# Nanobody design against a Microgenomates plasmid stabilization system protein

Target, a plasmid stabilization system protein from the Microgenomates group (possibly one domain of it): MRITPSTQFDEDLENLSKKDNILLKRVIKTLSLLGENPRHPSLRLHKLIVEGVHSVSVTMKVRIIFRIRNNEAILLRIGNHDEVY

Starting nanobody, numbered sequentially along the chain: EVQLLESGGGLVQAGDSLRLSCAASGRTSRIKGTGWFRQAPGKEREFVAAIDRYGLLTYYADSVKGRFTISRDNAKNTVYLQMNSLKPEDTAIYYCAALATYGMGLASRPSAYDYWGQGTQVTVSS

A model of the two together, with the target as the first chain:
Amino acid sequence: MRITPSTQFDEDLENLSKKDNILLKRVIKTLSLLGENPRHPSLRLHKLIVEGVHSVSVTMKVRIIFRIRNNEAILLRIGNHDEVY
Amino acid sequence: EVQLLESGGGLVQAGDSLRLSCAASGRTSRIKGTGWFRQAPGKEREFVAAIDRYGLLTYYADSVKGRFTISRDNAKNTVYLQMNSLKPEDTAIYYCAALATYGMGLASRPSAYDYWGQGTQVTVSS
Repeated sequence: MRITPSTQFDEDLENLSKKDNILLKRVIKTLSLLGENPRHPSLRLHKLIVEGVHSVSVTMKVRIIFRIRNNEAILLRIGNHDEVY
Repeated sequence: EVQLLESGGGLVQAGDSLRLSCAASGRTSRIKGTGWFRQAPGKEREFVAAIDRYGLLTYYADSVKGRFTISRDNAKNTVYLQMNSLKPEDTAIYYCAALATYGMGLASRPSAYDYWGQGTQVTVSS
């Protein structure tokens, strides 16, 4: 499955991960796993109330929000707490 | 959109070193990862190495581990492939390619790459 970023996702990631290479590495590994095996248990995939929108976990606090269309995951947001949902 | 230009290829003897460069231009912010592939005559295009846009994760084909090193210089929008202990079997056209997507788990698959350079010839004589 292709993993396509939005402009907003790239801005979120840049802001969230300033000088945090550990978080960046976890994000890249999470997105690679999502592309290879979206049902992998470590992703903790959740369907959200908004149609076609899902989340996966990067850490206990950091999640990625994305939409699935035409066998592609479009990355919408990354961040922590309820405001990302 | 994104253009990739390889350089540094040439003719060398077995045991020599070469460094390939892949210079990116255009909309380089779209690049999420860069990979090197090679193709010898009559063979399929083969994965060599890949690096993410932040330089935090690298991947190597088993045939080049310990001999080749991929690196990047973000200030120059350039990815390097340092090739040491070259063998005649390394003779090929070397292509750089760029991912517009975050699927580094697919970095070994040519079909995952959105942009390609025109290639640079590497010839290793015995």

All structures and binding effects described here are computed predictions, not measurements.

## The CDR loops of the starting design

The first variant is Lys32Tyr + Met104His. Binder Lys32 in CDR1 forms a salt bridge with target Asp10, and Met104 in CDR3 makes a backbone hydrogen bond to target Ser32. The variant is predicted to perform like the starting design, which remains the current lead. Tyr32 hydrogen-bonds to Asp10 and rests on target Pro5, perhaps compensating for the lost charge pair, while His104 only grazes the target.

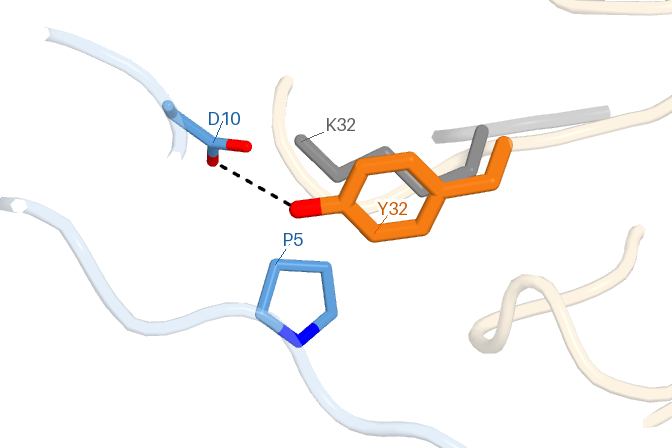
Lys32Tyr beside target Pro5 and Asp10, with the old side chain gray, the new one orange and target residues blue. The close-ups each come from a single predicted structure, whose polar contacts are dashed; a bond that most other predictions lack is treated as absent in the text.

Tyr102Met + Gly105Leu alters CDR3. Tyr102 pairs its backbone with target Ile3, hydrogen-bonds to Asp10 and lies against Ile3, Pro5, Phe9, Leu31 and Leu75; Gly105 skims target Ser32 and Glu36. With these mutations, the binder is expected to bind far more loosely. No reliable pose emerges, but methionine lacks tyrosine's ring and hydroxyl, and leucine may crowd position 105.

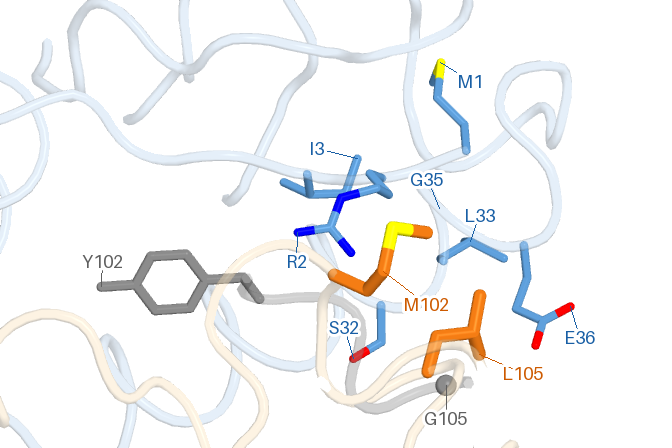
Tyr102Met + Gly105Leu laid onto the earlier pose, near target Ile3, Ser32 and Glu36.

Tyr54Gly + Asp114Ser replaces a CDR2 ring that covers target Leu24 and Ile28, and a CDR3 carboxylate paired with target Arg2. Much predicted affinity is lost. The placement becomes uncertain, and the missing hydrophobic cover, the missing charge or both could be responsible.

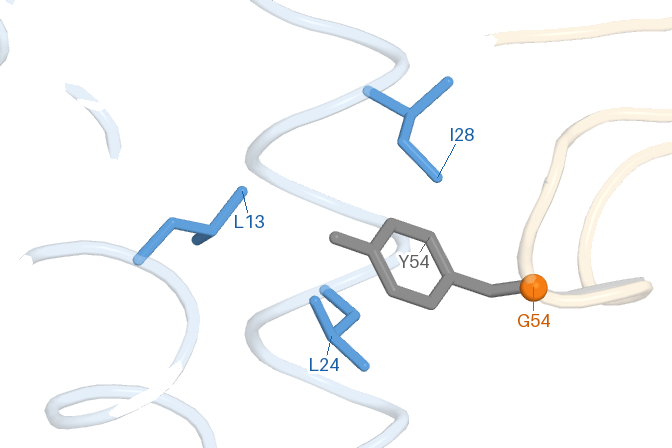
Tyr54Gly laid onto the earlier pose, with target Leu13, Leu24 and Ile28.

In Asp52Glu + Leu106Phe, the original CDR2 aspartate touches target Ile28 and the CDR3 leucine brushes target Met1. The model leaves affinity about where it was, and neither mutation is kept. Glu52 still meets Ile28, and Phe106 settles on target Gly35 and Glu36 without evident benefit.

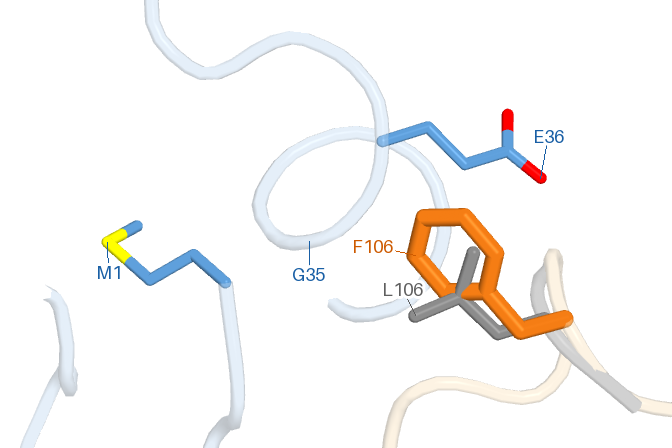
Leu106Phe with target Met1, Gly35 and Glu36.

Leu106Trp + Asp114Glu enlarges the leucine near target Met1 and lengthens the salt-bridge partner of target Arg2. This binder is predicted to underperform the current lead. Its pose is unresolved: tryptophan may be too bulky, or glutamate may hold the charge at an unsuitable distance.

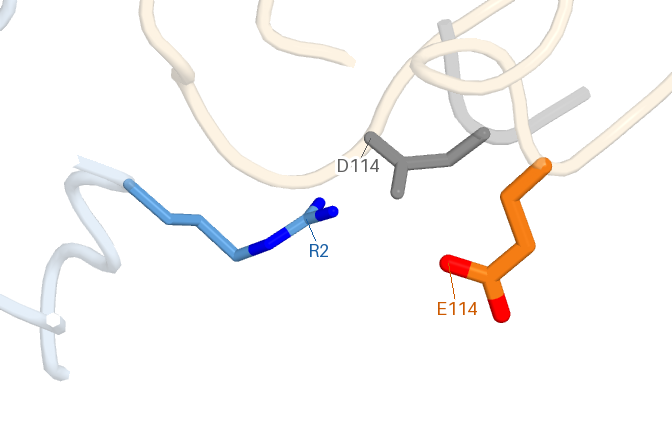
Asp114Glu with target Arg2.

Tyr102Phe + Met104Asn changes the tyrosine bonded to target Asp10 and the methionine whose backbone bonds to target Ser32. Modelled binding is much weaker, and no dependable pose results. Phenylalanine keeps the ring but cannot hydrogen-bond to Asp10, which suggests that the hydroxyl matters, though Asn104 may share the blame.

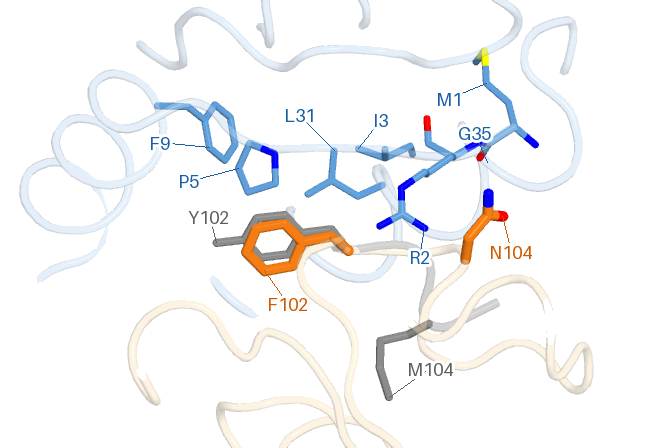
Tyr102Phe + Met104Asn among target Ile3, Pro5, Phe9 and Leu31.

Asp52Glu + Asp114Lys replaces the aspartates that meet target Ile28 and Arg2, respectively. Predicted affinity drops, and the binder has no clear placement. Since Glu52 is tolerated in an earlier variant, the likelier cause is Lys114, which would face Arg2 with a like charge.

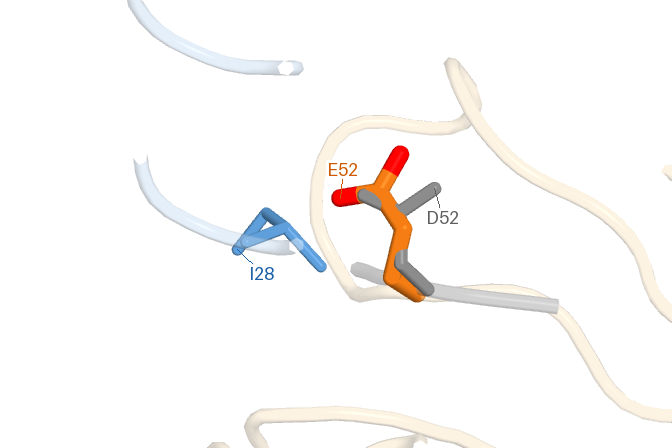
Asp52Glu with target Ile28.

Leu57Pro + Gly105Arg changes a CDR2 leucine lying on target Lys25, Ile28 and Lys29, and the glycine near target Ser32 and Glu36. The model puts affinity far lower than before and gives no trustworthy pose. Proline could distort CDR2, and arginine may not fit despite the nearby acid.

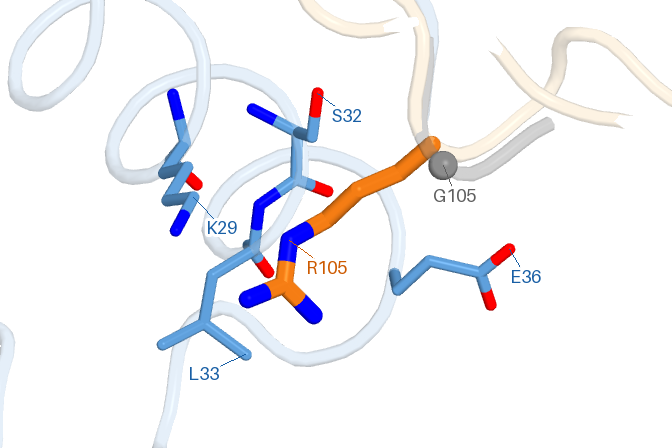
Gly105Arg laid onto the earlier pose, near target Lys29, Ser32 and Glu36.

## CDR3 at the target's N-terminus and CDR2 along the helix

Gly103Ala + Leu106Ala modifies two light contacts in CDR3, the glycine's with target Ile3 and Ser32 and the leucine's with target Met1. The variant is predicted to outperform the starting design and becomes the current lead. Ala103 nestles against target Ile3 and Leu31, Ala106 grazes Glu36, and binder Arg109 gains a salt bridge to Glu36. The added methyl and the charge pair plausibly help, although Tyr102 loses its backbone pairing with Ile3.

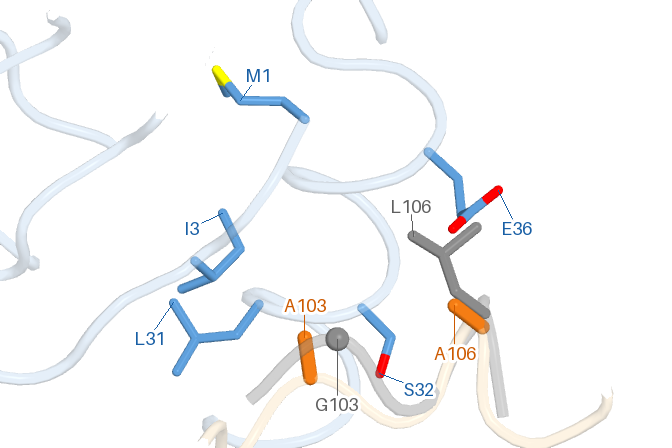
Gly103Ala + Leu106Ala with target Met1, Ile3, Leu31 and Glu36.

Ala103Ile + Arg109Ile replaces the methyl against target Ile3 and Leu31 and the CDR3 arginine paired with target Glu36. The binder is expected to hold the target far more loosely. No firm pose is found, but Ile109 cannot form the salt bridge, and a β-branched residue may fit poorly at 103.

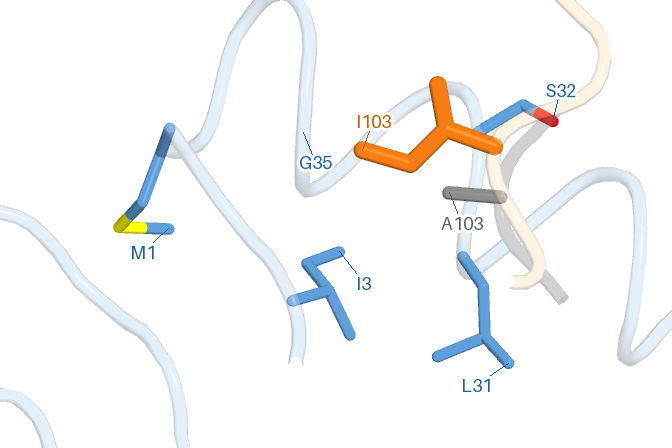
Ala103Ile with target Met1, Ile3, Leu31 and Ser32.

In Leu56Gln + Met104Thr, the CDR2 leucine originally sits on target Asn21, Leu24 and Lys25, while the methionine touches target Ile28 and bonds through its backbone to Ser32. The loss of computed affinity is large. Gln56 shifts to Lys25 and Ile28, and Thr104 hydrogen-bonds to Ser32. Binder Tyr102 regains its backbone pairing but loses target Phe9 and Asp10, so the damage may extend beyond the mutated sites.

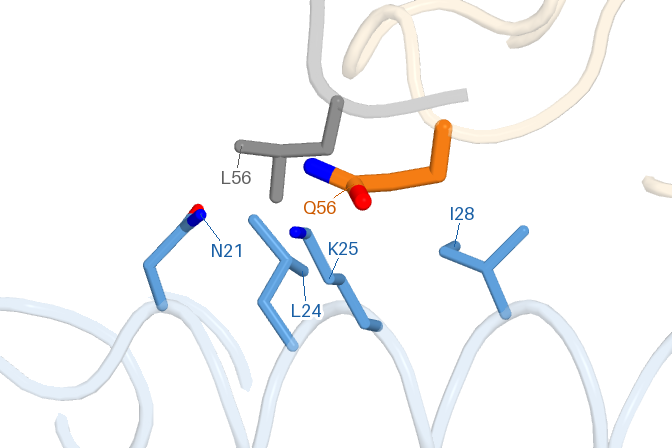
Leu56Gln with target Asn21, Leu24, Lys25 and Ile28.

Ala100Leu + Ala103Asn changes CDR3 alanines that skim target Arg2 and Pro5 and lie against target Ile3 and Leu31, respectively. The model suggests higher affinity, and this variant becomes the current lead. Asn103 hydrogen-bonds to target Glu36 and the Met1 backbone and touches Gly35, while binder Tyr102 recovers its pairing with Ile3. The amide seems well suited to these polar partners, though Leu100, which makes little contact, could help shape the loop.

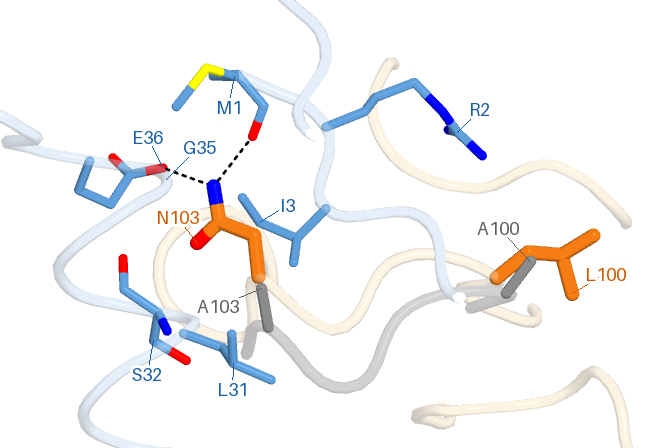
Ala100Leu + Ala103Asn with target Met1, Arg2, Ile3, Gly35 and Glu36.

Leu100Arg + Arg109Leu exchanges the leucine that brushes target Arg2 and Ile3 with the arginine paired to target Glu36. This binder is predicted to fall far below the current lead. Arg100 sits close to Arg2, and Leu109 makes no lasting contact, so repulsion and the lost salt bridge probably both count.

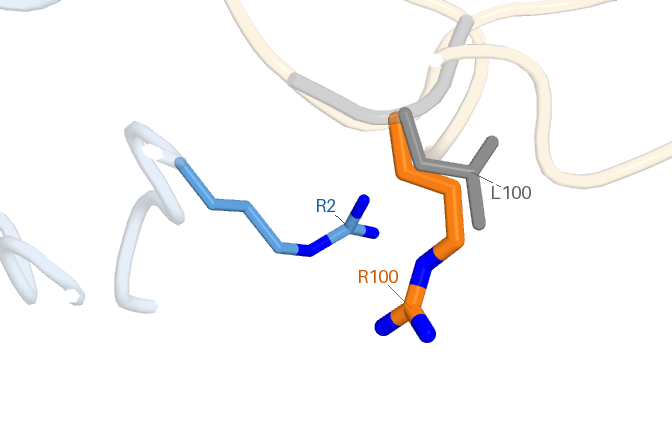
Leu100Arg with target Arg2.

Tyr54His + Gly105Asp alters the ring over target Leu24 and Ile28 and the glycine beside target Ser32 and Glu36. Modelled binding is looser. His54 retains only Leu24, Asp105 presses against Ser32 and Glu36, and binder Tyr102 loses its hold on target Ile3. Reduced hydrophobic cover and adjacent negative charges are both plausible causes.

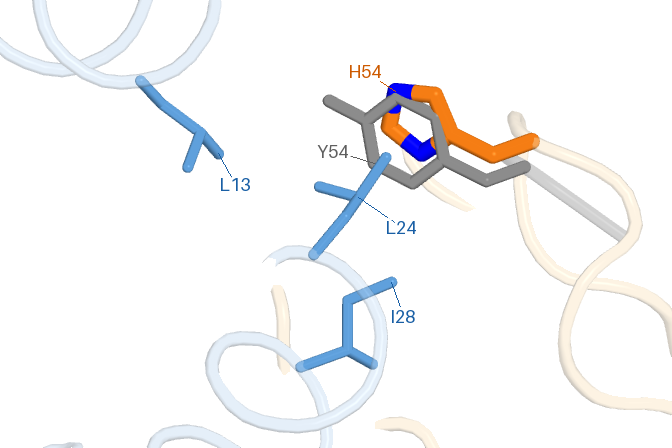
Tyr54His with target Leu13, Leu24 and Ile28.

Thr101Ser + Ala106Leu trims a CDR3 threonine that touches target Arg2 and hydrogen-bonds to the Ile3 backbone, and restores leucine where alanine grazes target Glu36. Predicted affinity is gained, making this the current lead. Ser101 keeps the threonine's contacts, Leu106 now rests on Arg2, and the backbone of binder Ala112 hydrogen-bonds to Arg2. Closer enclosure of that arginine may explain the gain. Leucine only brushes Met1 in the starting design, so its role seems to depend on the surrounding loop.

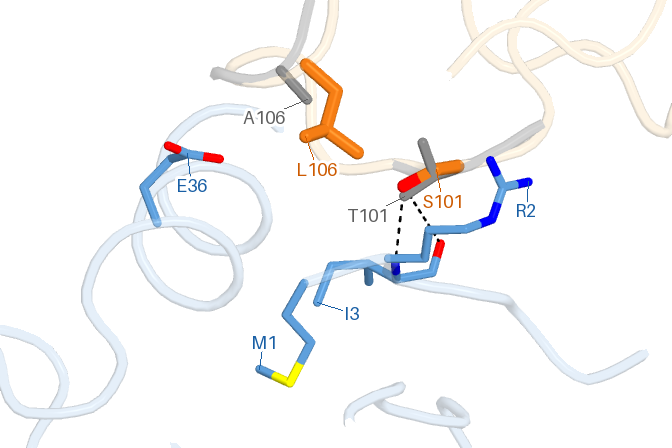
Thr101Ser + Ala106Leu with target Met1, Arg2, Ile3 and Glu36.

## The aromatic contacts and the Glu36 edge

Leu56Phe + Tyr102Asn changes the leucine on target Asn21, Leu24 and Lys25, and the tyrosine that links the target's hydrophobic patch with Asp10 and Ser32. The model leaves affinity far lower, with no convincing pose. Asparagine is probably too short and polar to replace the ring, and the effect of Phe56 cannot be separated.

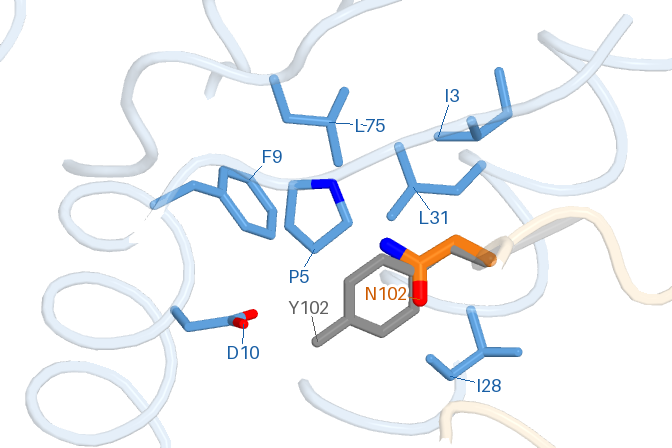
Tyr102Asn laid onto the earlier pose, with target Ile3, Pro5, Phe9, Asp10, Leu31 and Leu75.

Tyr54Phe + Leu106Val removes the hydroxyl from the ring on target Leu24 and Ile28 and shortens the leucine on target Arg2. The variant is predicted to underperform the current lead by a wide margin. Phe54 adds contacts with target Leu13 and Ser17, and binder Arg53 pairs with target Glu14. However, binder residues 101 and 106 leave Arg2 and Tyr102 leaves Ile3, suggesting that the new contacts cannot offset a weaker grip on the N-terminus.

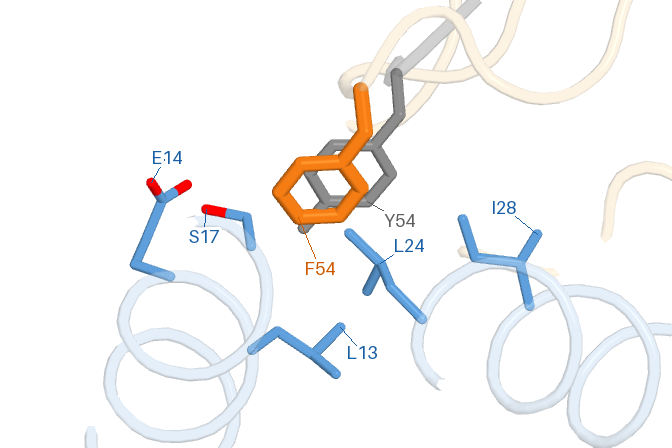
Tyr54Phe with target Leu13, Glu14, Ser17, Leu24 and Ile28.

Asn103His + Met104Gln replaces the amide bonded to target Met1 and Glu36 and the methionine whose backbone bonds to target Ser32. Binding is expected to be much looser. His103 hydrogen-bonds to the Met1 and Ser32 backbones but not to Glu36, and Gln104 keeps its backbone bond. Binder Ser101 and Leu106 come off target Arg2, perhaps because the larger ring displaces the loop.

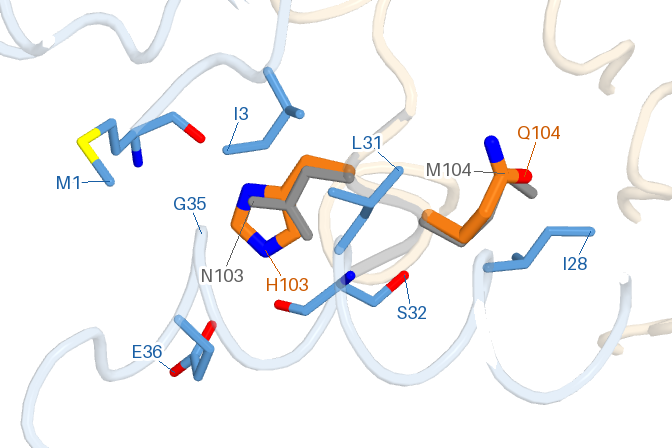
Asn103His + Met104Gln with target Met1, Ile3, Ser32, Gly35 and Glu36.

Gly105Ala + Ala112Ser enlarges the glycine skimming target Ser32 and Glu36 and the alanine whose backbone bonds to target Arg2. Predicted affinity is essentially neither gained nor lost, so the current lead stays. Ala105 leans on Glu36 as binder Asn103 stops doing so, apparently an even trade, and Ser112 preserves the backbone bond.

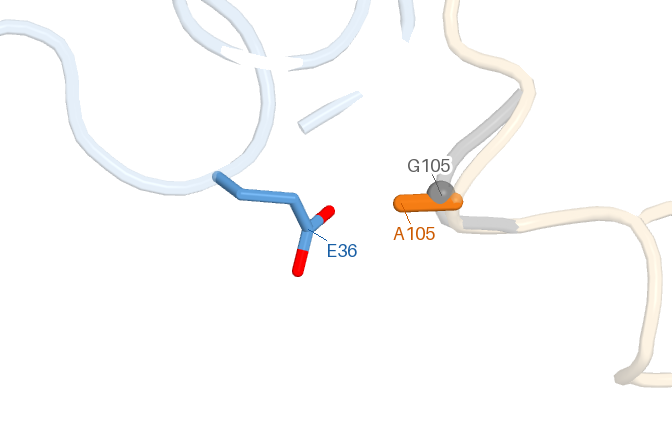
Gly105Ala with target Glu36.

## The final interface

The best design overall is the lead reached with Thr101Ser + Ala106Leu. Relative to the start it carries Ala100Leu + Thr101Ser + Gly103Asn, and it is predicted to bind far better, with a confidently modelled interface.

Final nanobody: EVQLLESGGGLVQAGDSLRLSCAASGRTSRIKGTGWFRQAPGKEREFVAAIDRYGLLTYYADSVKGRFTISRDNAKNTVYLQMNSLKPEDTAIYYCAALLSYNMGLASRPSAYDYWGQGTQVTVSS

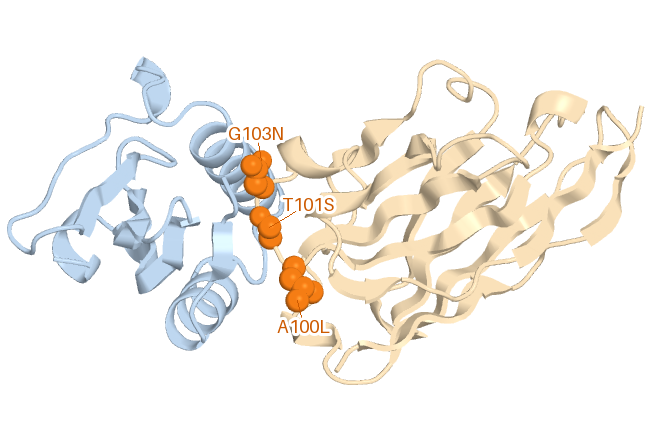
The final complex, with the target pale blue, the binder pale orange and side chains that differ from the start as orange spheres.

The predictions favor a CDR3 that grips the target's N-terminus. Tyrosine at binder position 102 supplies both a ring for the patch around target Ile3, Phe9 and Leu31 and a hydroxyl for Asp10. A small hydroxyl side chain at 101 bonds to the Ile3 backbone, and asparagine at 103 bridges Met1 and Glu36. Target Arg2 is best met by Asp114, Leu106 and the backbone at 112, while binder Arg109 is worth keeping for Glu36.

In CDR2, the predictions favor Tyr54, Leu56 and Leu57 over the target helix around Leu24 and Ile28. In CDR1, lysine or tyrosine at 32 can serve target Asp10. They disfavor positive charge near target Arg2, replacing Tyr102, bulky residues at 103 and anything larger than alanine at 105. Because every variant pairs two mutations, these preferences for individual positions remain inferences.